Side-chain edits in a minibinder against a DUF4362 protein

The starting design is a 92-residue minibinder that rests its β-sheet, adjoining loops and second helix against a DUF4362 domain-containing protein from Bacillaceae. All structures and outcomes described here come from computation, and none has been tested by experiment.

Target sequence: MIKIKKTSKLLGTVDMHGDIENIDRFKKFINNFDKGQKDSIRVIRYTTEGDPVLRDLEYDGEAIISTFDTRRDKYGKGSINTATCESIEEVETAERTDYLLDDCENIADHTILVIWK

Starting binder sequence: SFKEISPETIEKIKRIVMDAAGVEEVKVRVIPLKKKKRQVVEVKLESGVIFFVFFDKNARFIKVRMNRDPPFTEEEIELYYKVRKLVKEELQ

Backbone model:
């Protein structure tokens, strides 16, 4: 099996413009968060140009540390930003569920993942 | 049951987003989040940018969030902060 390296090591969920690989790992992370249990995950999403952006989430039982890494985006400035957040908001509609970081300090990009039905 | 978010409030949010983004048209709907006893005014731009304006079950304003496929452009980040500021000033 060939993973785009992507590969983001096996603990990652990869969103290829709505085609999500390893979605069960993400659902496990959400379940652990809901139960107050420690967990960590890498979520990889792709820009329209095909470049990966990485969000690492580490939940320690009280807070989520989010590291958002855009250094592989060839068409953007590229940065790495770490923020502490307290919760995850889910906005469920008939067609999709948006998972958003919540209660974070000073970030603009709150999106973790969008899951289409 | 949930208190309805007034049409006047929804129109104010719609106008703020349209003026800030410089667009003439947006799609708006109200999404109930029954488990958390919240409701959300969703404002969707043709570009794919979505603003979520959160309210509690009594129609009291909570917060603004923006969703977008990654990465956010610098213009979209500026738009988020502008919309968030204006909505907070209007609704708090």
């Amino acid at each position: 099996m060939i993973k785009i390296k992507k590969t983001s090591k096996l603990l990652g969920t990869v969103d290829m413009h709505g085609d999500i690989e390893n979605i069960d790992r993400f659902k496990k992370f959400i379940n652990n968060f809901d139960k107050g249990q420690k967990d960590s995950i890498r979520v990889i999403r792709y820009t329209t140009e095909g470049d990966p952006v990485l969000r690492d989430l580490e939940y320690d039982g009280e807070a989520i540390i989010s590291t958002f890494d855009t250094r592989r985006d060839k068409y953007g400035k590229g940065s790495i930003n770490t923020a502490t957040c307290e919760s995850i908001e889910e906005v469920e509609t008939a067609e999709r569920t948006d998972y958003l970081l919540d209660d974070c300090e000073n970030i603009a990009d709150h999106t973790i993942l969008v899951i289409w039905k | 049951s949930f208190k309805e978010i007034s049409p006047e409030t929804i129109e104010k949010i719609k106008r703020i987003v349209m003026d800030a983004a410089g667009v003439e048209e947006v799609k708006v709907r109200v999404i109930p989040l029954k488990k958390k006893k919240r409701q959300v005014v969703e404002v969707k731009l043709e570009s794919g940018v979505i603003f979520f304006v959160f309210f509690d079950k009594n129609a009291r304003f909570i917060k603004v969030r923006m969703n977008r496929d990654p990465p956010f452009t610098e213009e979209e980040i500026e738009l988020y902060y502008k919309v968030r500021k204006l909505v907070k000033e209007e609704l708090q």

Binder Ile31, Leu33, Phe52 and Phe54 gather around Val91 on a target strand. Beside them, binder Lys36, Arg38, Lys63 and Arg65 face the acidic target residues Glu89 and Asp102. Farther along, the binder's loop from Asp69 to Phe72 reaches target Arg45, Thr47 and Asp109, and its second helix covers target Ala108. Each trial edits the binder and is compared with the parent, the best design so far.

The first trial is Ile31→Pro, in the binder's first strand, where isoleucine lies against target Val91 and Thr93. The edit is predicted to destabilize the complex greatly and is discarded. No reliable binding pose emerges. Proline lacks a backbone NH and fits poorly within a sheet, so it probably distorts the strand.

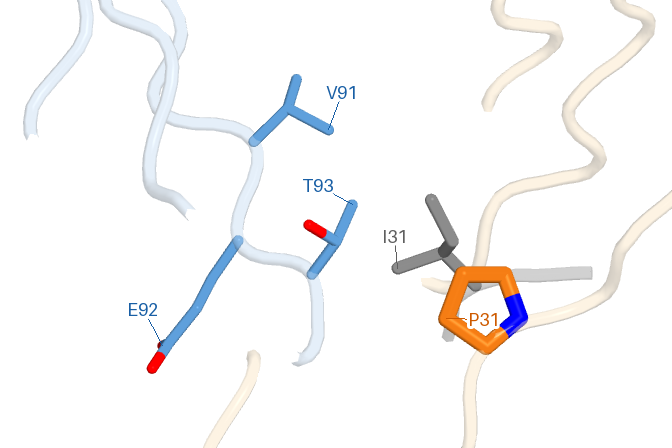
Ile31→Pro near target Val91, Glu92 and Thr93, with the old side chain gray, the new one orange and target residues blue. Dashes in these pictures mark polar contacts in a single prediction; the text goes by what most predictions agree on, which may be fewer bonds.

Trial 2 combines Leu33→Arg + Phe72→Arg. The first-strand leucine touches target Val91, and the loop phenylalanine touches target Asp109. Strong destabilization is predicted, and the parent stays. The binder has no dependable placement. Losing nonpolar surface at either site could be responsible, even with acidic target residues nearby.

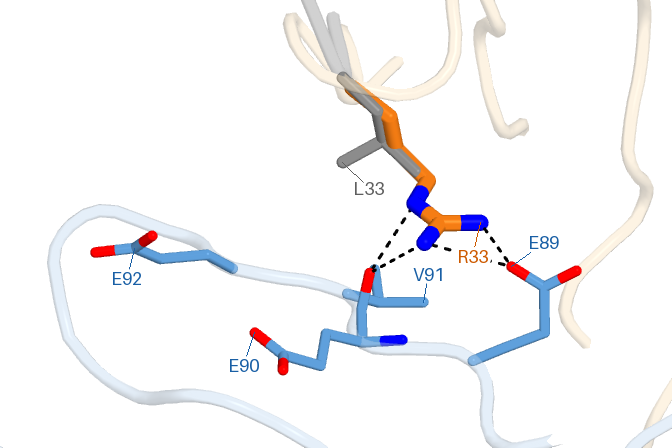
Leu33→Arg beside target Glu89, Glu90, Val91 and Glu92.

In trial 3, Leu33→Ala + Tyr80→Phe shortens the leucine at target Val91 and removes the hydroxyl from a helix residue lying on target Ala108. This pair is also predicted to destabilize the complex severely and is dropped. Its pose is uncertain. Alanine may be too short to reach the valine, but the tyrosine edit could contribute too.

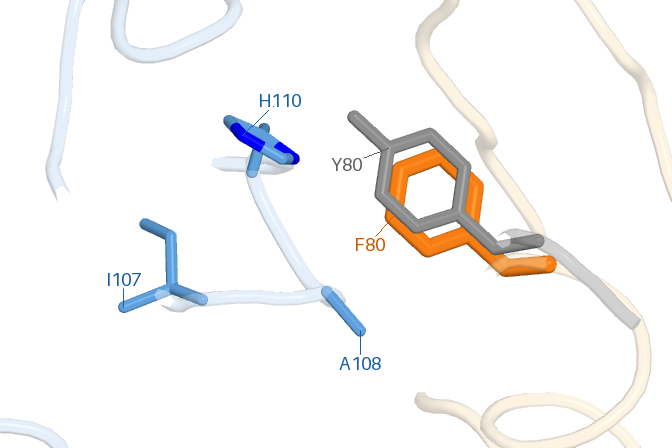
Tyr80→Phe with target Ile107, Ala108 and His110.

Trial 4 makes Lys36→Asn + Phe54→Tyr. The loop lysine forms a salt bridge with target Glu89 and a hydrogen bond to the backbone of target Ile88, while the third-strand phenylalanine contacts target Glu89 and Val91. The predicted complex is far less stable, and neither edit is kept. No credible pose remains to show whether the lost charge or the added hydroxyl matters more.

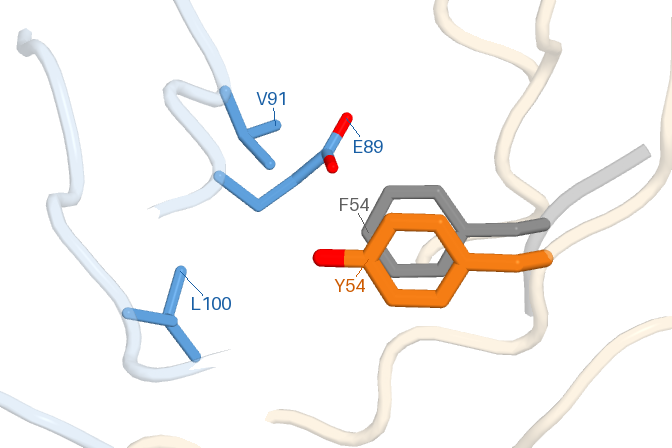
Phe54→Tyr with target Glu89, Val91 and Leu100.

Trial 5 tests Leu33→Phe alone, again at the contact with target Val91. It is predicted to destabilize the complex sharply and is set aside. The binder cannot be placed with confidence. Since phenylalanine is also nonpolar, the site probably depends on leucine's size and shape, consistent with the arginine and alanine variants.

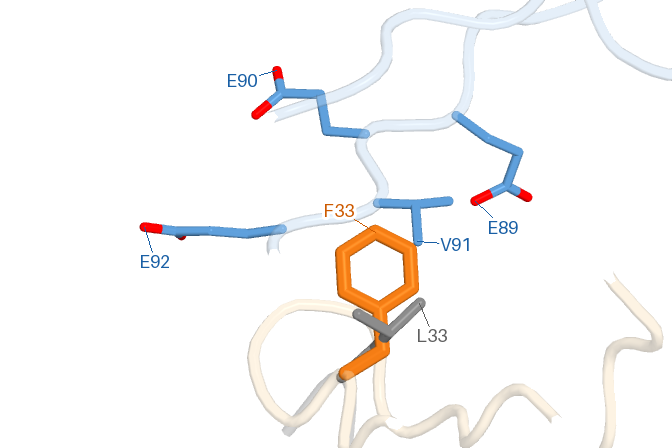
Leu33→Phe alongside target Glu89, Glu90, Val91 and Glu92.

Ile31→Glu + Tyr80→Leu, in trial 6, alters the contacts with target Val91 and Thr93 and with target Ala108, respectively. A large predicted loss of stability leaves the parent in place. The pose is again unresolved. Glutamate would bring negative charge to an already acidic strand, though the loss of the aromatic ring may also matter.

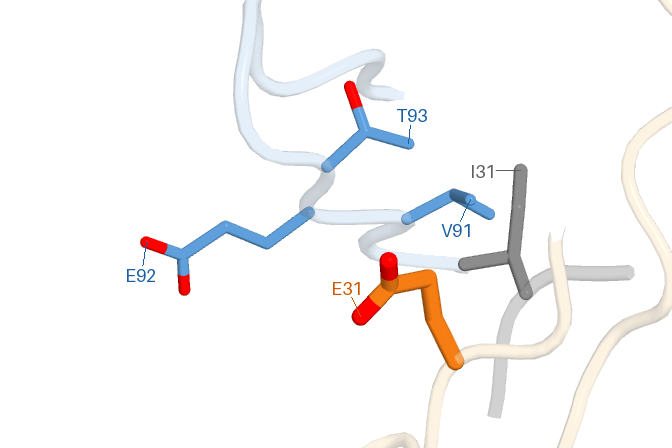
Ile31→Glu near target Val91, Glu92 and Thr93.

Trial 7, Ile31→Val, trims one carbon from the side chain touching target Val91 and Thr93. Predicted stability is essentially unchanged, so the parent stands. Valine retains only the Thr93 contact, and binder Lys35 gains salt bridges with target Asp34 and Glu90. A nonpolar, β-branched residue suited to a strand appears sufficient here.

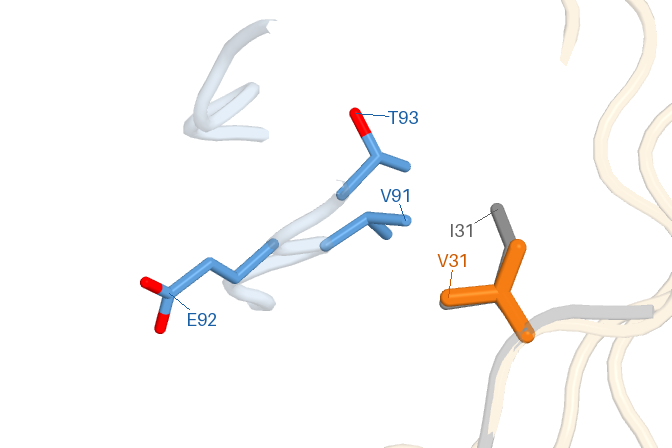
Ile31→Val with target Val91, Glu92 and Thr93.

Trial 8 introduces Pro70→Glu in the loop, where proline rests against target Arg45 and Val53. The edit is predicted to stabilize the complex greatly, and this design becomes the parent. Glutamate hydrogen-bonds to target Thr48, while binder Asp69 exchanges its salt bridge with target Arg45 for contact with target Trp116. Releasing proline's backbone constraint may let the loop settle better, so the gain need not come from glutamate itself.

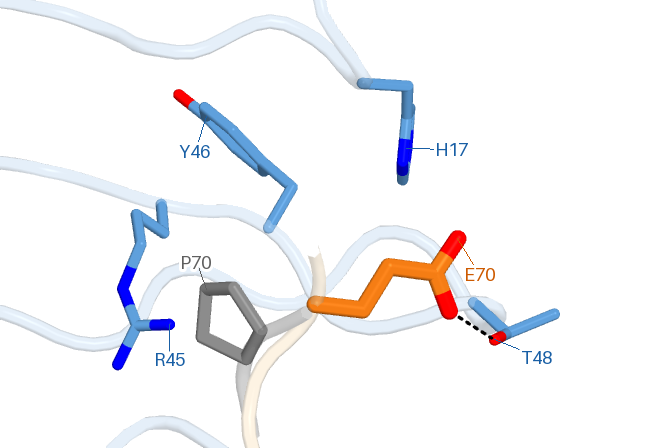
Pro70→Glu, with the old binder overlaid on the new pose, near target His17, Arg45, Tyr46 and Thr48.

In trial 9, Lys36→Arg replaces the lysine that initially bonds to target Glu89 and the Ile88 backbone. The prediction shows no appreciable change, and the edit is not adopted. Arginine lacks the backbone bond but bridges target Glu89 and Asp102, and the binder's Lys35 salt bridges reappear. Either long, positive side chain seems to suit this acidic patch.

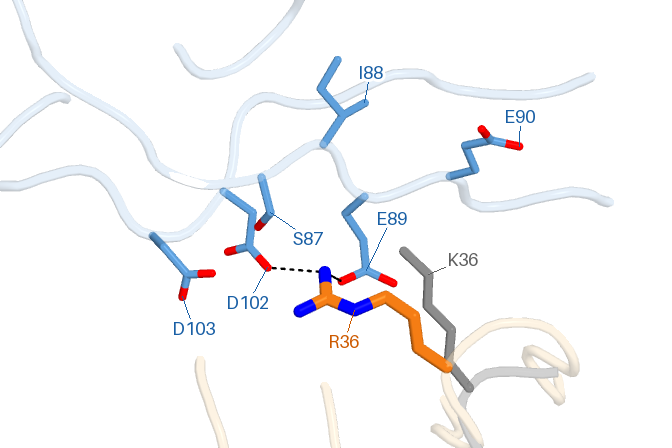
Lys36→Arg among target Ser87, Ile88, Glu89, Glu90, Asp102 and Asp103.

Trial 10 pairs Lys36→Val + Lys63→Glu. Both lysines form salt bridges with target Glu89, and Lys63, in the fourth strand, also reaches target Asp102. The pair is predicted to destabilize the complex heavily and is rejected. No trustworthy pose results. Removing one positive charge and reversing another plausibly turns attraction into repulsion, although the two effects cannot be separated.

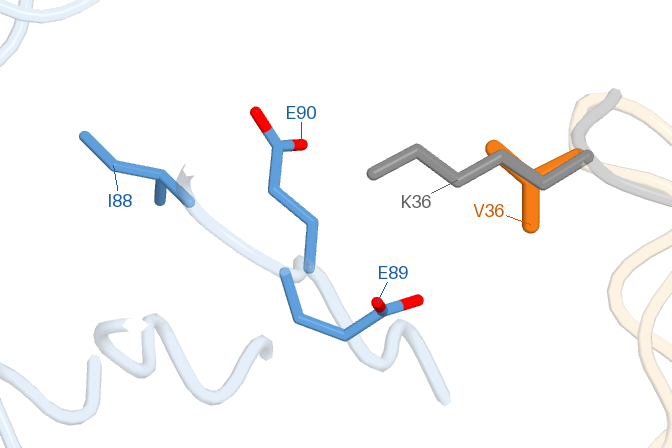
Lys36→Val, with the variant overlaid on the earlier design's pose, beside target Ile88, Glu89 and Glu90.

Trial 11 makes Ile31→Asn + Phe72→Ser, at residues that touch target Thr93 and Asp109, respectively, in the parent. Together they are predicted to destabilize the complex and are not retained. Asparagine hydrogen-bonds to the backbone of target Glu92, serine only grazes target Asp109 and Thr111, and binder Tyr80 leaves target Ala108. The new contacts, including a backbone bond from binder Arg68 to target Arg45, apparently fail to make up for the lost nonpolar surface.

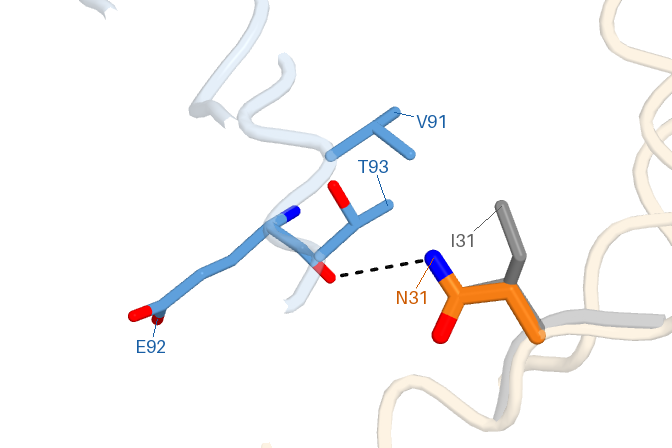
Ile31→Asn with target Val91, Glu92 and Thr93.

Phe52→Tyr + Tyr81→Lys follows in trial 12. The third-strand phenylalanine covers target Val91, Asp98 and Leu100, and the helix tyrosine meets target Ala108. Stability is predicted to stay about level, and the parent is kept. Tyr52 preserves the ring's contacts and adds a hydrogen bond to Asp98, while Lys81 scarcely reaches Ala108. Both edits may be harmless, or a gain may offset a loss.

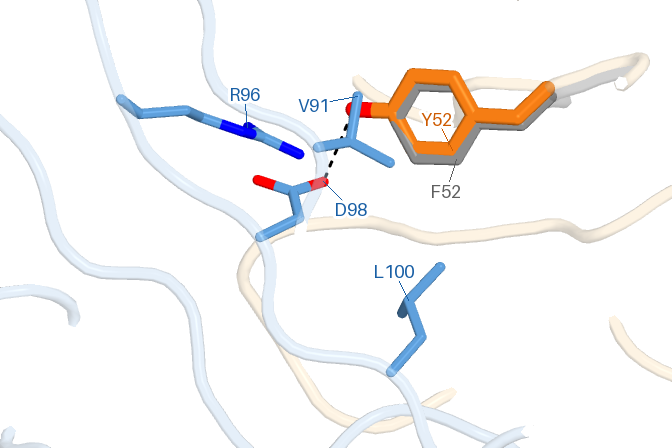
Phe52→Tyr with target Val91, Arg96, Asp98 and Leu100.

Trial 13 combines Ile31→Val + Asp69→Ala. The isoleucine touches target Thr93, and the loop aspartate now lies against target Val114 and Trp116. The pair is predicted to stabilize the complex and is carried forward. Valine keeps its contact, and alanine touches Val114 while its backbone bonds to target Arg45. Binder Met66 and Phe72 gain backbone hydrogen bonds to target His110 and Asp109, respectively, although binder Glu70 loses its bond to target Thr48. Valine's neutrality in an earlier parent points to alanine, which may help by removing charge from a nonpolar surface, but that edit is not tested alone.

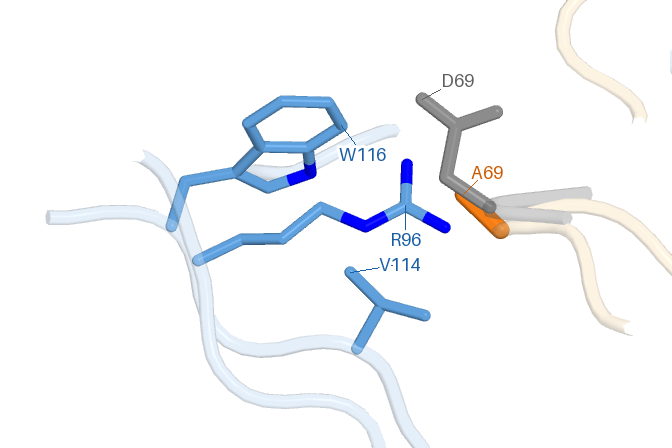
Asp69→Ala near target Arg96, Val114 and Trp116.

Trial 14 is Asn67→Ser in the fourth strand, where asparagine hydrogen-bonds to target Asp98 and Thr111 and presses against target Leu100 and Thr111. The predicted complex is more stable, making this the new parent. Serine keeps the hydrogen bonds with less bulk, and binder Ile50 gains contact with target Arg96. The smaller side chain may let the sheet fit more comfortably.

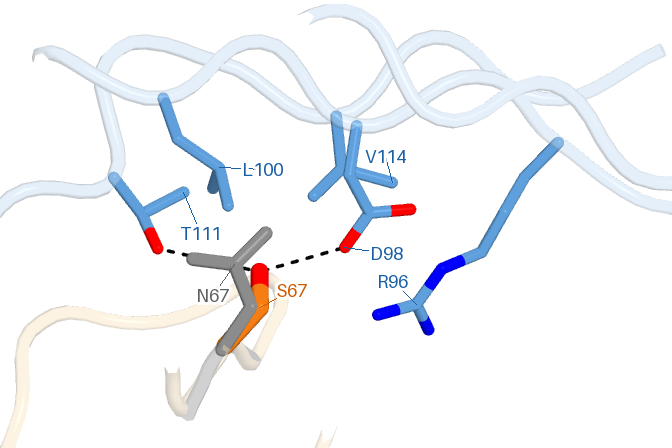
Asn67→Ser among target Arg96, Asp98, Leu100, Thr111 and Val114.

In trial 15, Glu42→Gly removes a second-strand side chain that only brushes target Thr93. The predicted effect is negligible, and the edit is left out. Glycine makes no lasting contact, and binder Lys44 replaces binder Arg29 as the partner of target Glu95, while approaching the like-charged target Arg96. Gains and losses in this region seem to balance.

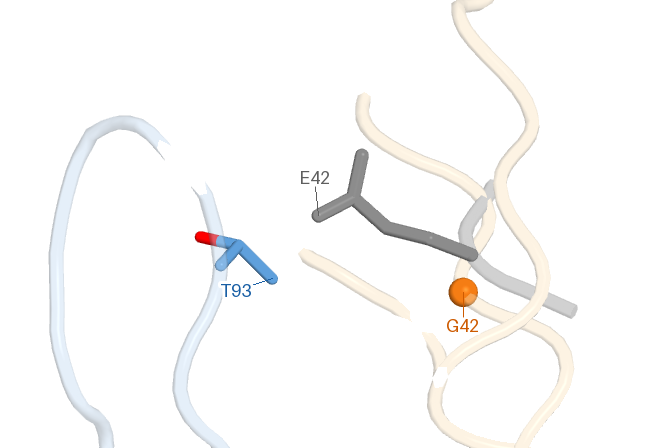
Glu42→Gly beside target Thr93.

Trial 16, Glu70→Thr, changes a loop residue now only loosely touching target His17 and the stretch from Arg45 to Thr48. It is predicted to leave stability much the same, so the parent remains. Threonine is similarly peripheral, and binder Phe72 gains contact with target Thr111. This supports the inference that removing proline matters more than adding glutamate.

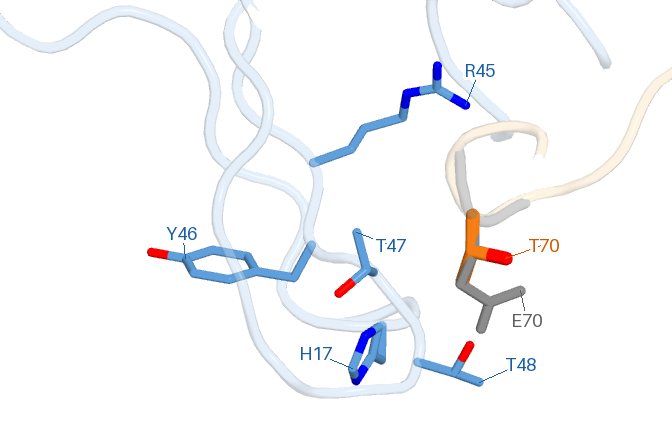
Glu70→Thr with target His17, Arg45, Tyr46, Thr47 and Thr48.

The best design overall comes from trial 14 and carries Ile31→Val + Asn67→Ser + Asp69→Ala + Pro70→Glu. Its interface is modelled with confidence, and the complex is predicted to be far more stable than at the start.

Final binder sequence: SFKEISPETIEKIKRIVMDAAGVEEVKVRVVPLKKKKRQVVEVKLESGVIFFVFFDKNARFIKVRMSRAEPFTEEEIELYYKVRKLVKEELQ

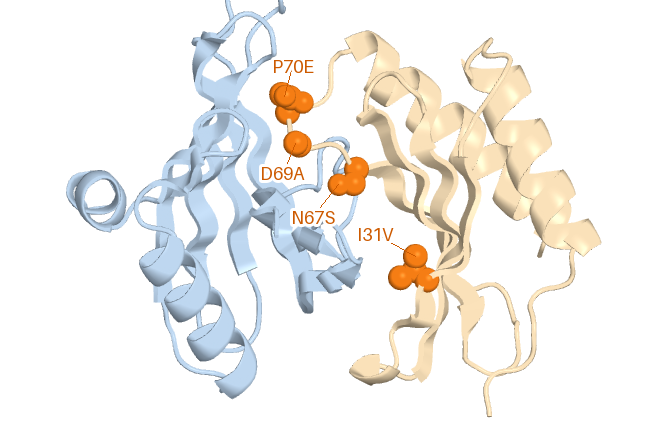
The final complex, with the target pale blue, the binder pale orange and side chains that differ from the start as orange spheres.

Against this target, the predictions favor nonpolar side chains around its Val91 and Thr93: isoleucine or valine at binder position 31, leucine at 33, and aromatic rings at 52 and 54. They favor positive charge facing target Glu89 and Asp102, supplied by binder positions 36, 38, 63 and 65. A small hydrogen-bonding residue suits binder position 67, opposite target Asp98 and Thr111, and a small uncharged one probably suits 69, beside target Val114. Binder position 70 accepts glutamate or threonine. The changes to avoid are proline at 31 or 70 and added bulk at 33. On the weaker evidence of paired edits, the predictions also disfavor polar residues at 31, loss of positive charge at 36 or 63, and replacement of binder Phe72 or Tyr80, which cover the target loop from Ala108 to His110.